Interviewer: How do you bind a surface where acidic side chains, which prefer water, lie beside aromatic and aliphatic ones, which prefer burial? That is the problem at this site on a DUF6984 domain-containing protein from Betaproteobacteria.

The target sequence is: MRTLLDDEIPLLRRLLVLGGRQERTDHLLIEPLADGGMGSFRIGEFAAVRKLGYTAAEVHFSDADGILVTAVLNVDTQDQLFEVDVWKVDFSSLQRWPIEGAMASVPSSPLLLRTGSPPSEL

The starting design, a 71-residue minibinder with four helices, is: QELRRAYRQLEVLGLTAEERQALRKYNRVKFSGGNDEEARARLRRLDKFMSEEEIEELAERVKARVKELRQ

Designer: The structures and binding effects we discuss are all computed, not measured. Mutations are always in the binder, and each mutant is built on the running best and compared with it.

Interviewer: What do L23R, F31M and A41T do to the binder's affinity for the target?

Designer: They sharply lower predicted affinity. In helix 2, L23 lies against target W87 and F91, and F31 against target D35 and G36, while A41 has no stable contact. The mutant cannot be placed reliably, but putting a charge against those aromatic rings may be costly.

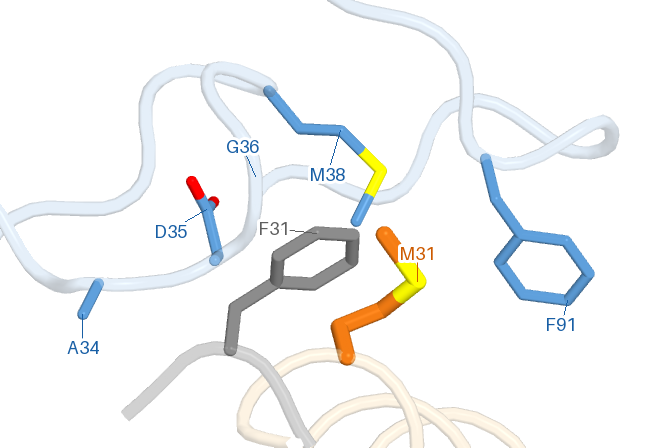
F31M near target D35 and G36, with the old side chain gray, the new one orange and target residues blue. These views use one predicted model apiece and draw its polar contacts as dashes; some don't hold up in repeat predictions, and the text doesn't count them.

Interviewer: How's binding affected by F49L and A59P?

Designer: Negatively, in the prediction, with no dependable binding mode. F49 has no regular partner, but A59 touches target F91. Proline lacks a backbone amide hydrogen and may distort helix 4 there.

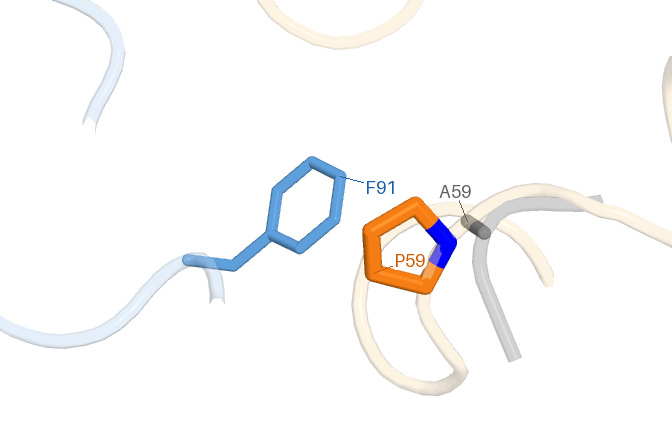
A59P beside target F91, with the mutant laid onto the earlier pose.

Interviewer: Do L3F, R24Q, R42H and R45K make this binder stickier?

Designer: No, it is predicted to be far less sticky, and its placement is uncertain. Binder R24 pairs with target D85, and binder R42 with target E83 and D85. Glutamine and mostly neutral histidine would give up those salt bridges, though the other mutations may contribute.

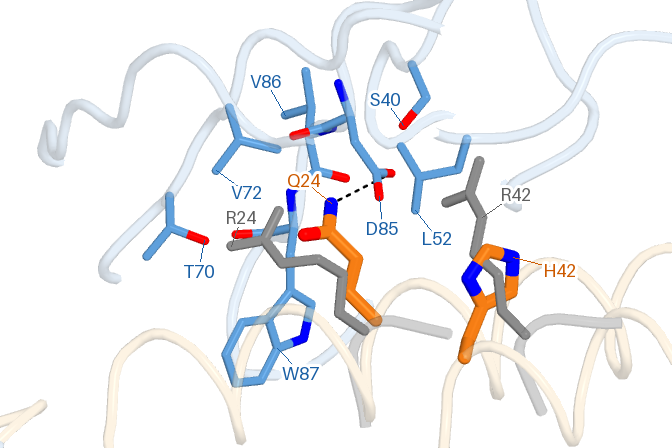
R24Q and R42H among target L52, T70, D85 and W87.

Interviewer: What do L3A and K48R do to affinity?

Designer: They raise predicted affinity greatly, giving a new running best. In helix 1, L3 rests on target F61 and A104, whereas alanine only grazes target H60. Position 48 has no lasting contact either way. The binder shifts, bringing L13 onto target V89 and L15 onto target W87, so the gain may come from better overall seating.

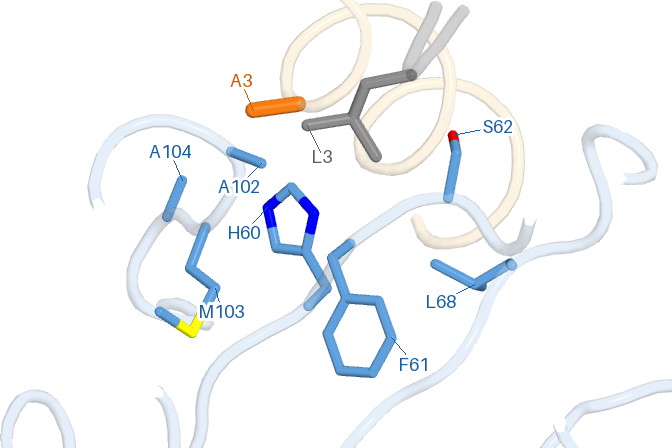
L3A near target H60, F61 and A104.

Interviewer: How's binding affected by Y7F, L23V and E38Y?

Designer: Very negatively, as modelled. F7 still meets target H60, and V23 still meets target W87 and F91. In helix 3, Y38 keeps target F82 and exchanges target L52 for target R42 and R50. These contacts don't explain so large a loss.

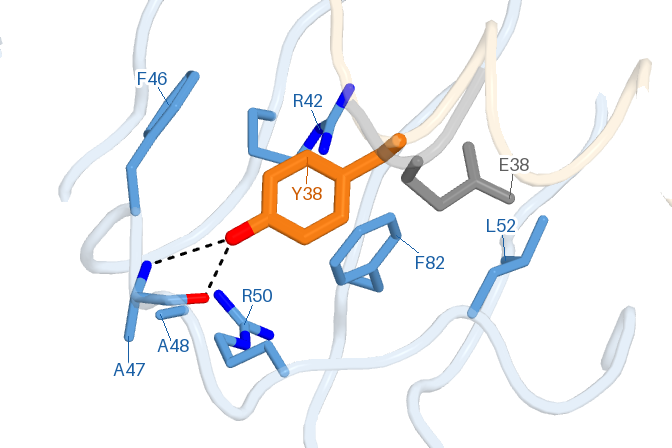
E38Y among target R42, R50, L52 and F82.

Interviewer: Do Y7R, R20A, D36T and E57A make it stickier?

Designer: No, much less sticky by prediction. Two salt bridges disappear, binder R20 to target E58 and binder D36 to target R42. Position 7 also leaves target H60, and the binder moves. Lost charge pairing is a plausible cause.

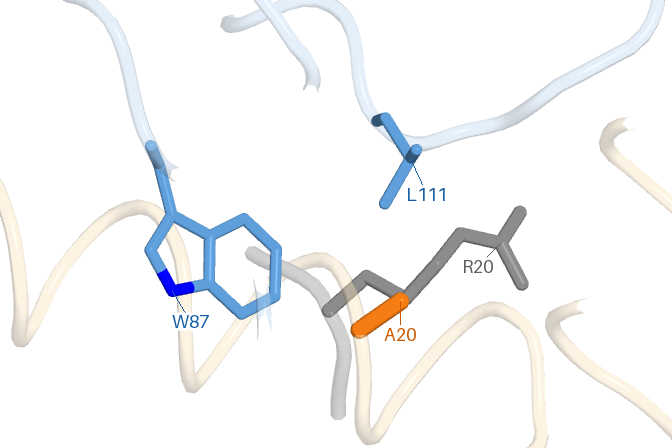
R20A near target W87 and L111, with the old binder laid onto the new pose.

Interviewer: What do Q21F, F31N and R70A do to affinity?

Designer: They raise computed affinity, and all three carry forward. In helix 2, Q21 merely brushes target L52, while phenylalanine lies against target L52 and P119, probably burying more nonpolar surface. N31 retains target D35 and G36, and A70 nearly loses touch with target I67.

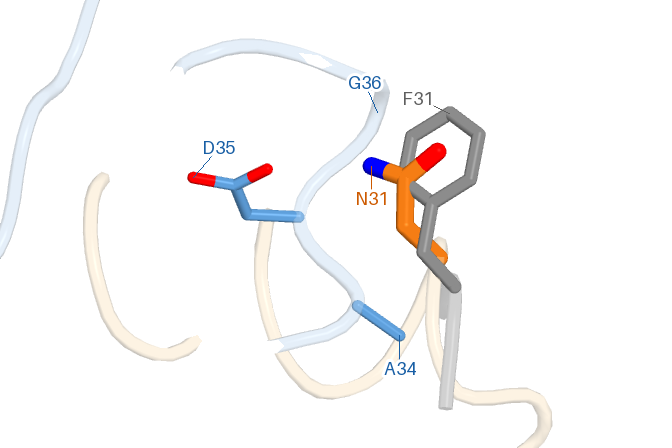
F31N beside target A34, D35 and G36.

Interviewer: How's binding affected by L15M, F21S and D36N?

Designer: Predicted binding suffers badly, and the pose changes. M15 stays on target W87, but serine gives up the ring's contacts with target L52 and P119, and neutral N36 loses the loop's salt bridge to target R42. Either loss could matter.

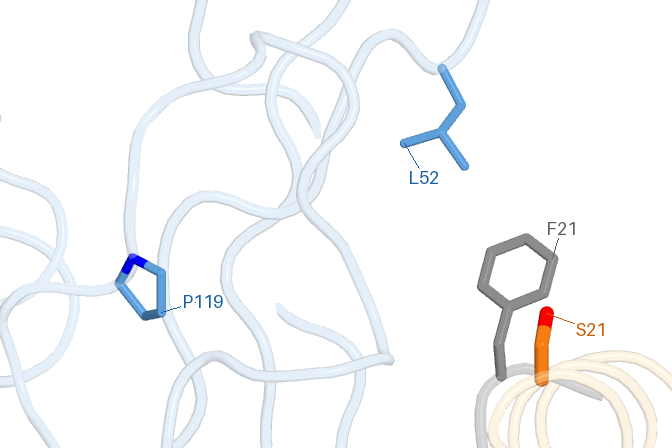
F21S near target L52 and P119.

Interviewer: Do L23F, A59G and A70K make it stickier?

Designer: No, it is expected to be far less sticky, with no trustworthy pose. L23 and A59 both meet target F91, and L23 also meets target W87. Phenylalanine might crowd that spot, while glycine removes a contacting methyl group and may loosen helix 4.

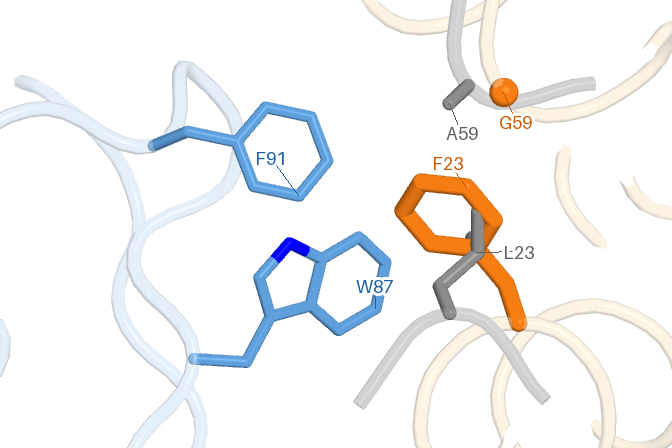
L23F and A59G beside target W87 and F91.

Interviewer: What do Q9F, R20M, F21Y and R28E do to affinity?

Designer: They lower it steeply in the prediction. Q9 hydrogen-bonds to the target backbone at G66 and L68, R20 pairs with target E58, and R28 with target E83 and D85. The new contacts are unresolved, but F9 and M20 cannot make such bonds, and E28 would probably repel those acids.

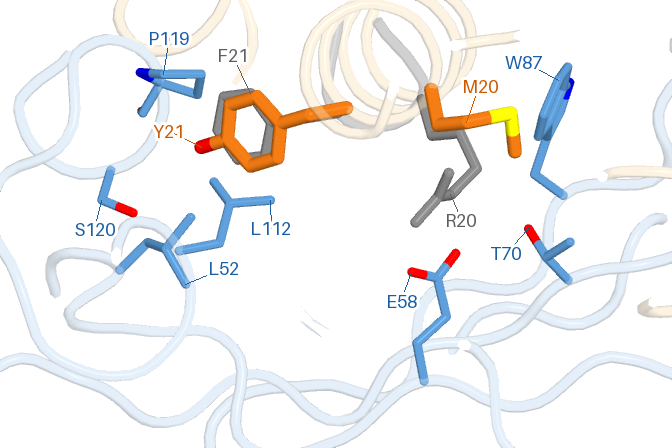
F21Y and R20M near target L52, E58, W87 and P119, with the mutant laid onto the earlier pose.

Interviewer: How's binding affected by Q9I, L13V and R45I?

Designer: Negatively, as computed. Position 9 loses its hydrogen bonds to the target backbone, which isoleucine's side chain cannot supply. Valine at 13 no longer reaches target V89, and position 45 leaves target L122. The cost may be shared.

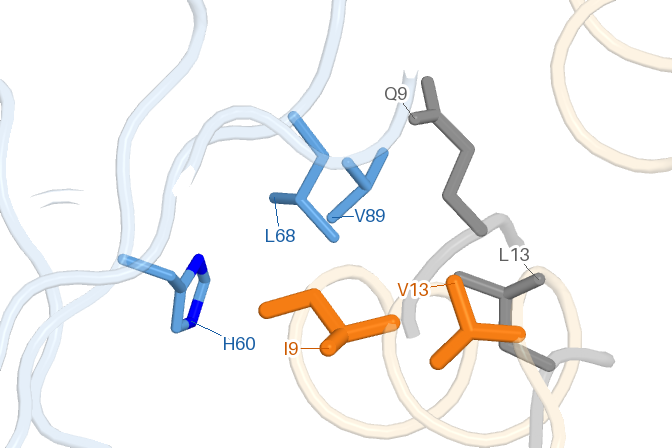
Q9I and L13V near target H60, L68 and V89, with the old binder laid onto the new pose.

Interviewer: Do R24Y, R28N and N31H make it stickier?

Designer: No, far less sticky in the model, which settles on no convincing arrangement. R24 and R28 together engage target E58, E83 and D85. Removing both positive charges from helix 2 probably leaves that acidic patch poorly matched.

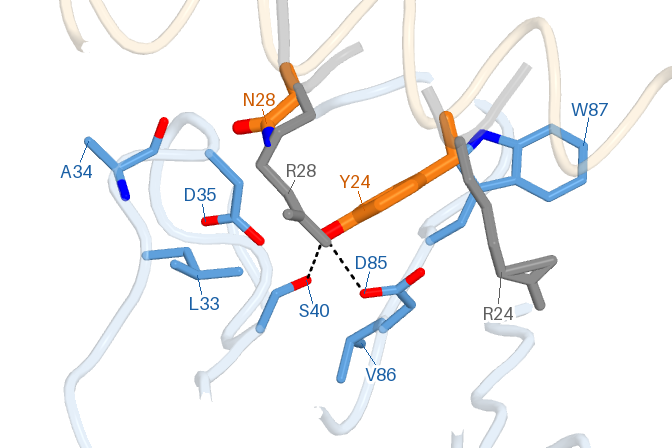
R24Y and R28N among target L33, D35, D85 and W87.

Interviewer: What do E2D, A3F and K25S do to affinity?

Designer: They raise predicted affinity, so this becomes the running best. D2 picks up target S62 and F3 picks up target A104, perhaps outweighing the lost salt bridge from K25 to target E83. So the earlier gain with L3A doesn't mean position 3 must be small.

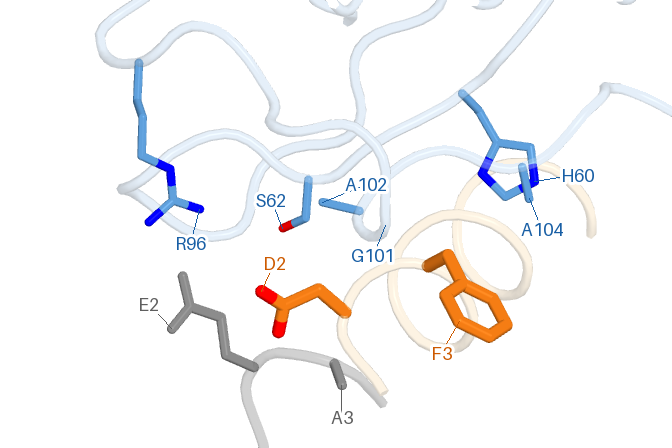
E2D and A3F near target S62 and A104, with the old binder laid onto the new pose.

Interviewer: How's binding affected by R20H, R28H and R45K?

Designer: Very negatively, by prediction. H20 keeps target W87 but loses the salt bridge to target E58. H28 offers target D85 a hydrogen bond in place of salt bridges to target E83 and D85, while K45 touches target L122. Histidine seems too short and too weakly charged to stand in.

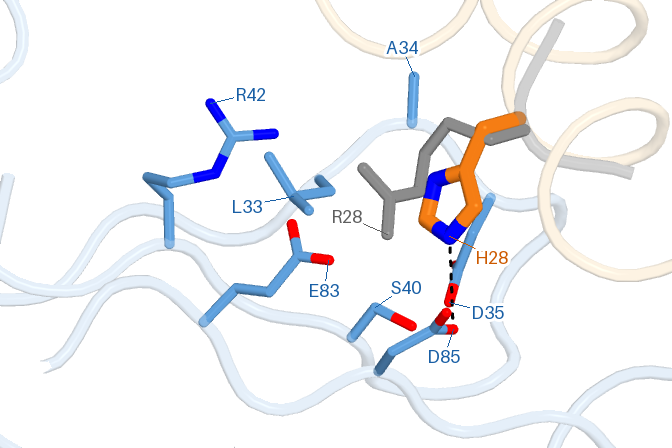
R28H near target L33, R42, E83 and D85.

Interviewer: Do L10K, E18Q, R24K and L46I make it stickier?

Designer: No, much less sticky as modelled, and the binder shifts. K24 retains target D85 and W87 but loses target E58, T70 and V72, suggesting that charge alone cannot replace arginine's broad hydrogen-bonding head. However, K10 also abandons leucine's contacts with target H60, L68 and V106.

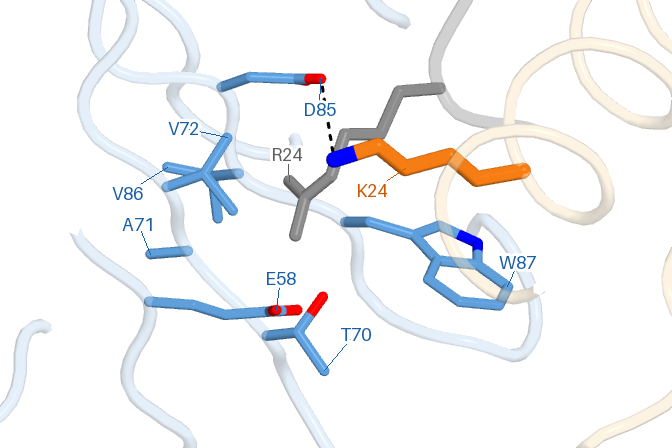
R24K among target E58, T70, V72, D85 and W87.

Interviewer: What do R42Y and V62L do to affinity?

Designer: They greatly lower expected affinity. In helix 3, binder R42 leans on target L52 and pairs with target E83, and tyrosine does neither. V62 has only glancing contacts to lose, so the missing arginine is the likelier cause, though the whole binder also moves.

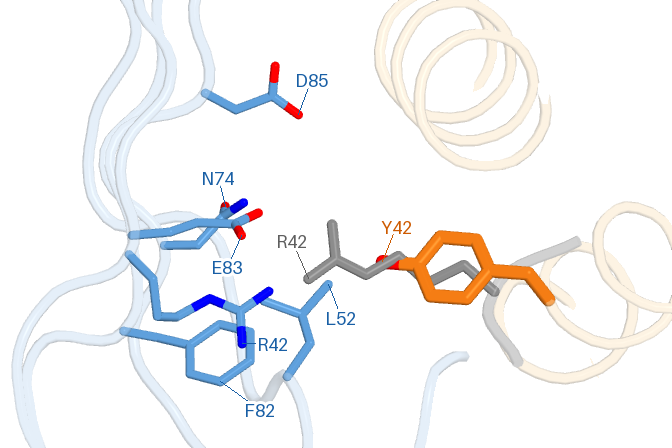
Binder R42Y near target R42, L52 and E83.

Interviewer: How's binding affected by L10A, E52M, V66G and K67R?

Designer: Positively, in the prediction, and all four are kept. In helix 4, R67 forms a salt bridge with target D90 that lysine lacks. That may offset reduced packing: A10 keeps only target H60, and binder G66 just skims target I67 and V89. Binder M52 has no consistent partner.

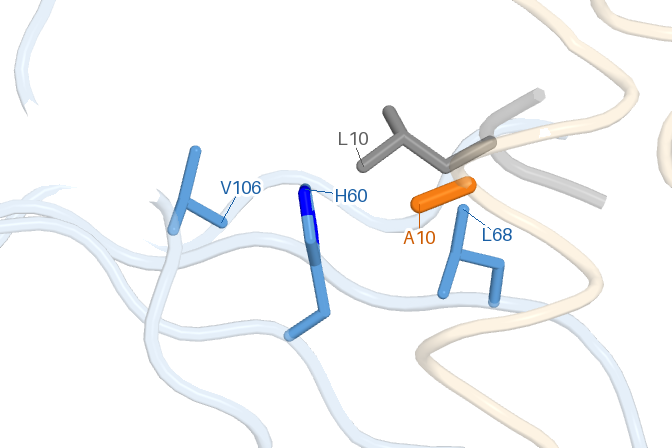
L10A near target H60, L68 and V106.

Interviewer: Which design is best overall?

Designer: That last mutant, which has a confidently modelled interface and is predicted to bind far better than the start.

Its sequence is: QDFRRAYRQAEVLGLTAEERFALRSYNRVKNSGGNDEEARARLRRLDRFMSMEEIEELAERVKARGRELAQ

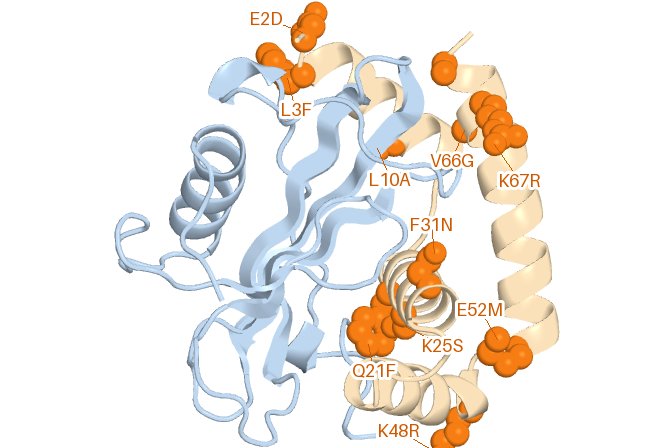
The whole final complex, with the target pale blue, the binder pale orange and side chains that differ from the start as orange spheres.

Interviewer: So what does this target want from a binder?

Designer: The predictions favor arginines facing its acidic strands: binder R20 and R24 at target E58, binder R28 at target E83 and D85, and binder R42 at target E83. R24 also hydrogen-bonds to target T70 and lies along target D85 and W87. Binder R67 extends the charge pairing to target D90.

Around these, they favor fitted nonpolar groups: binder L15 and L23 on target W87, A59 on target F91, L13 on target V89, and F21 on target L52. Amides at binder positions 9, 27 and 31 suit the target's backbone at G66 and D35. Position 3 accommodates alanine or phenylalanine, depending on context.

Because the mutations come in groups, each individual preference is an inference. Still, the predictions argue against replacing the central arginines, even with lysine or histidine, putting charge at binder positions 10 or 23, making position 9 nonpolar, or placing proline or glycine at 59.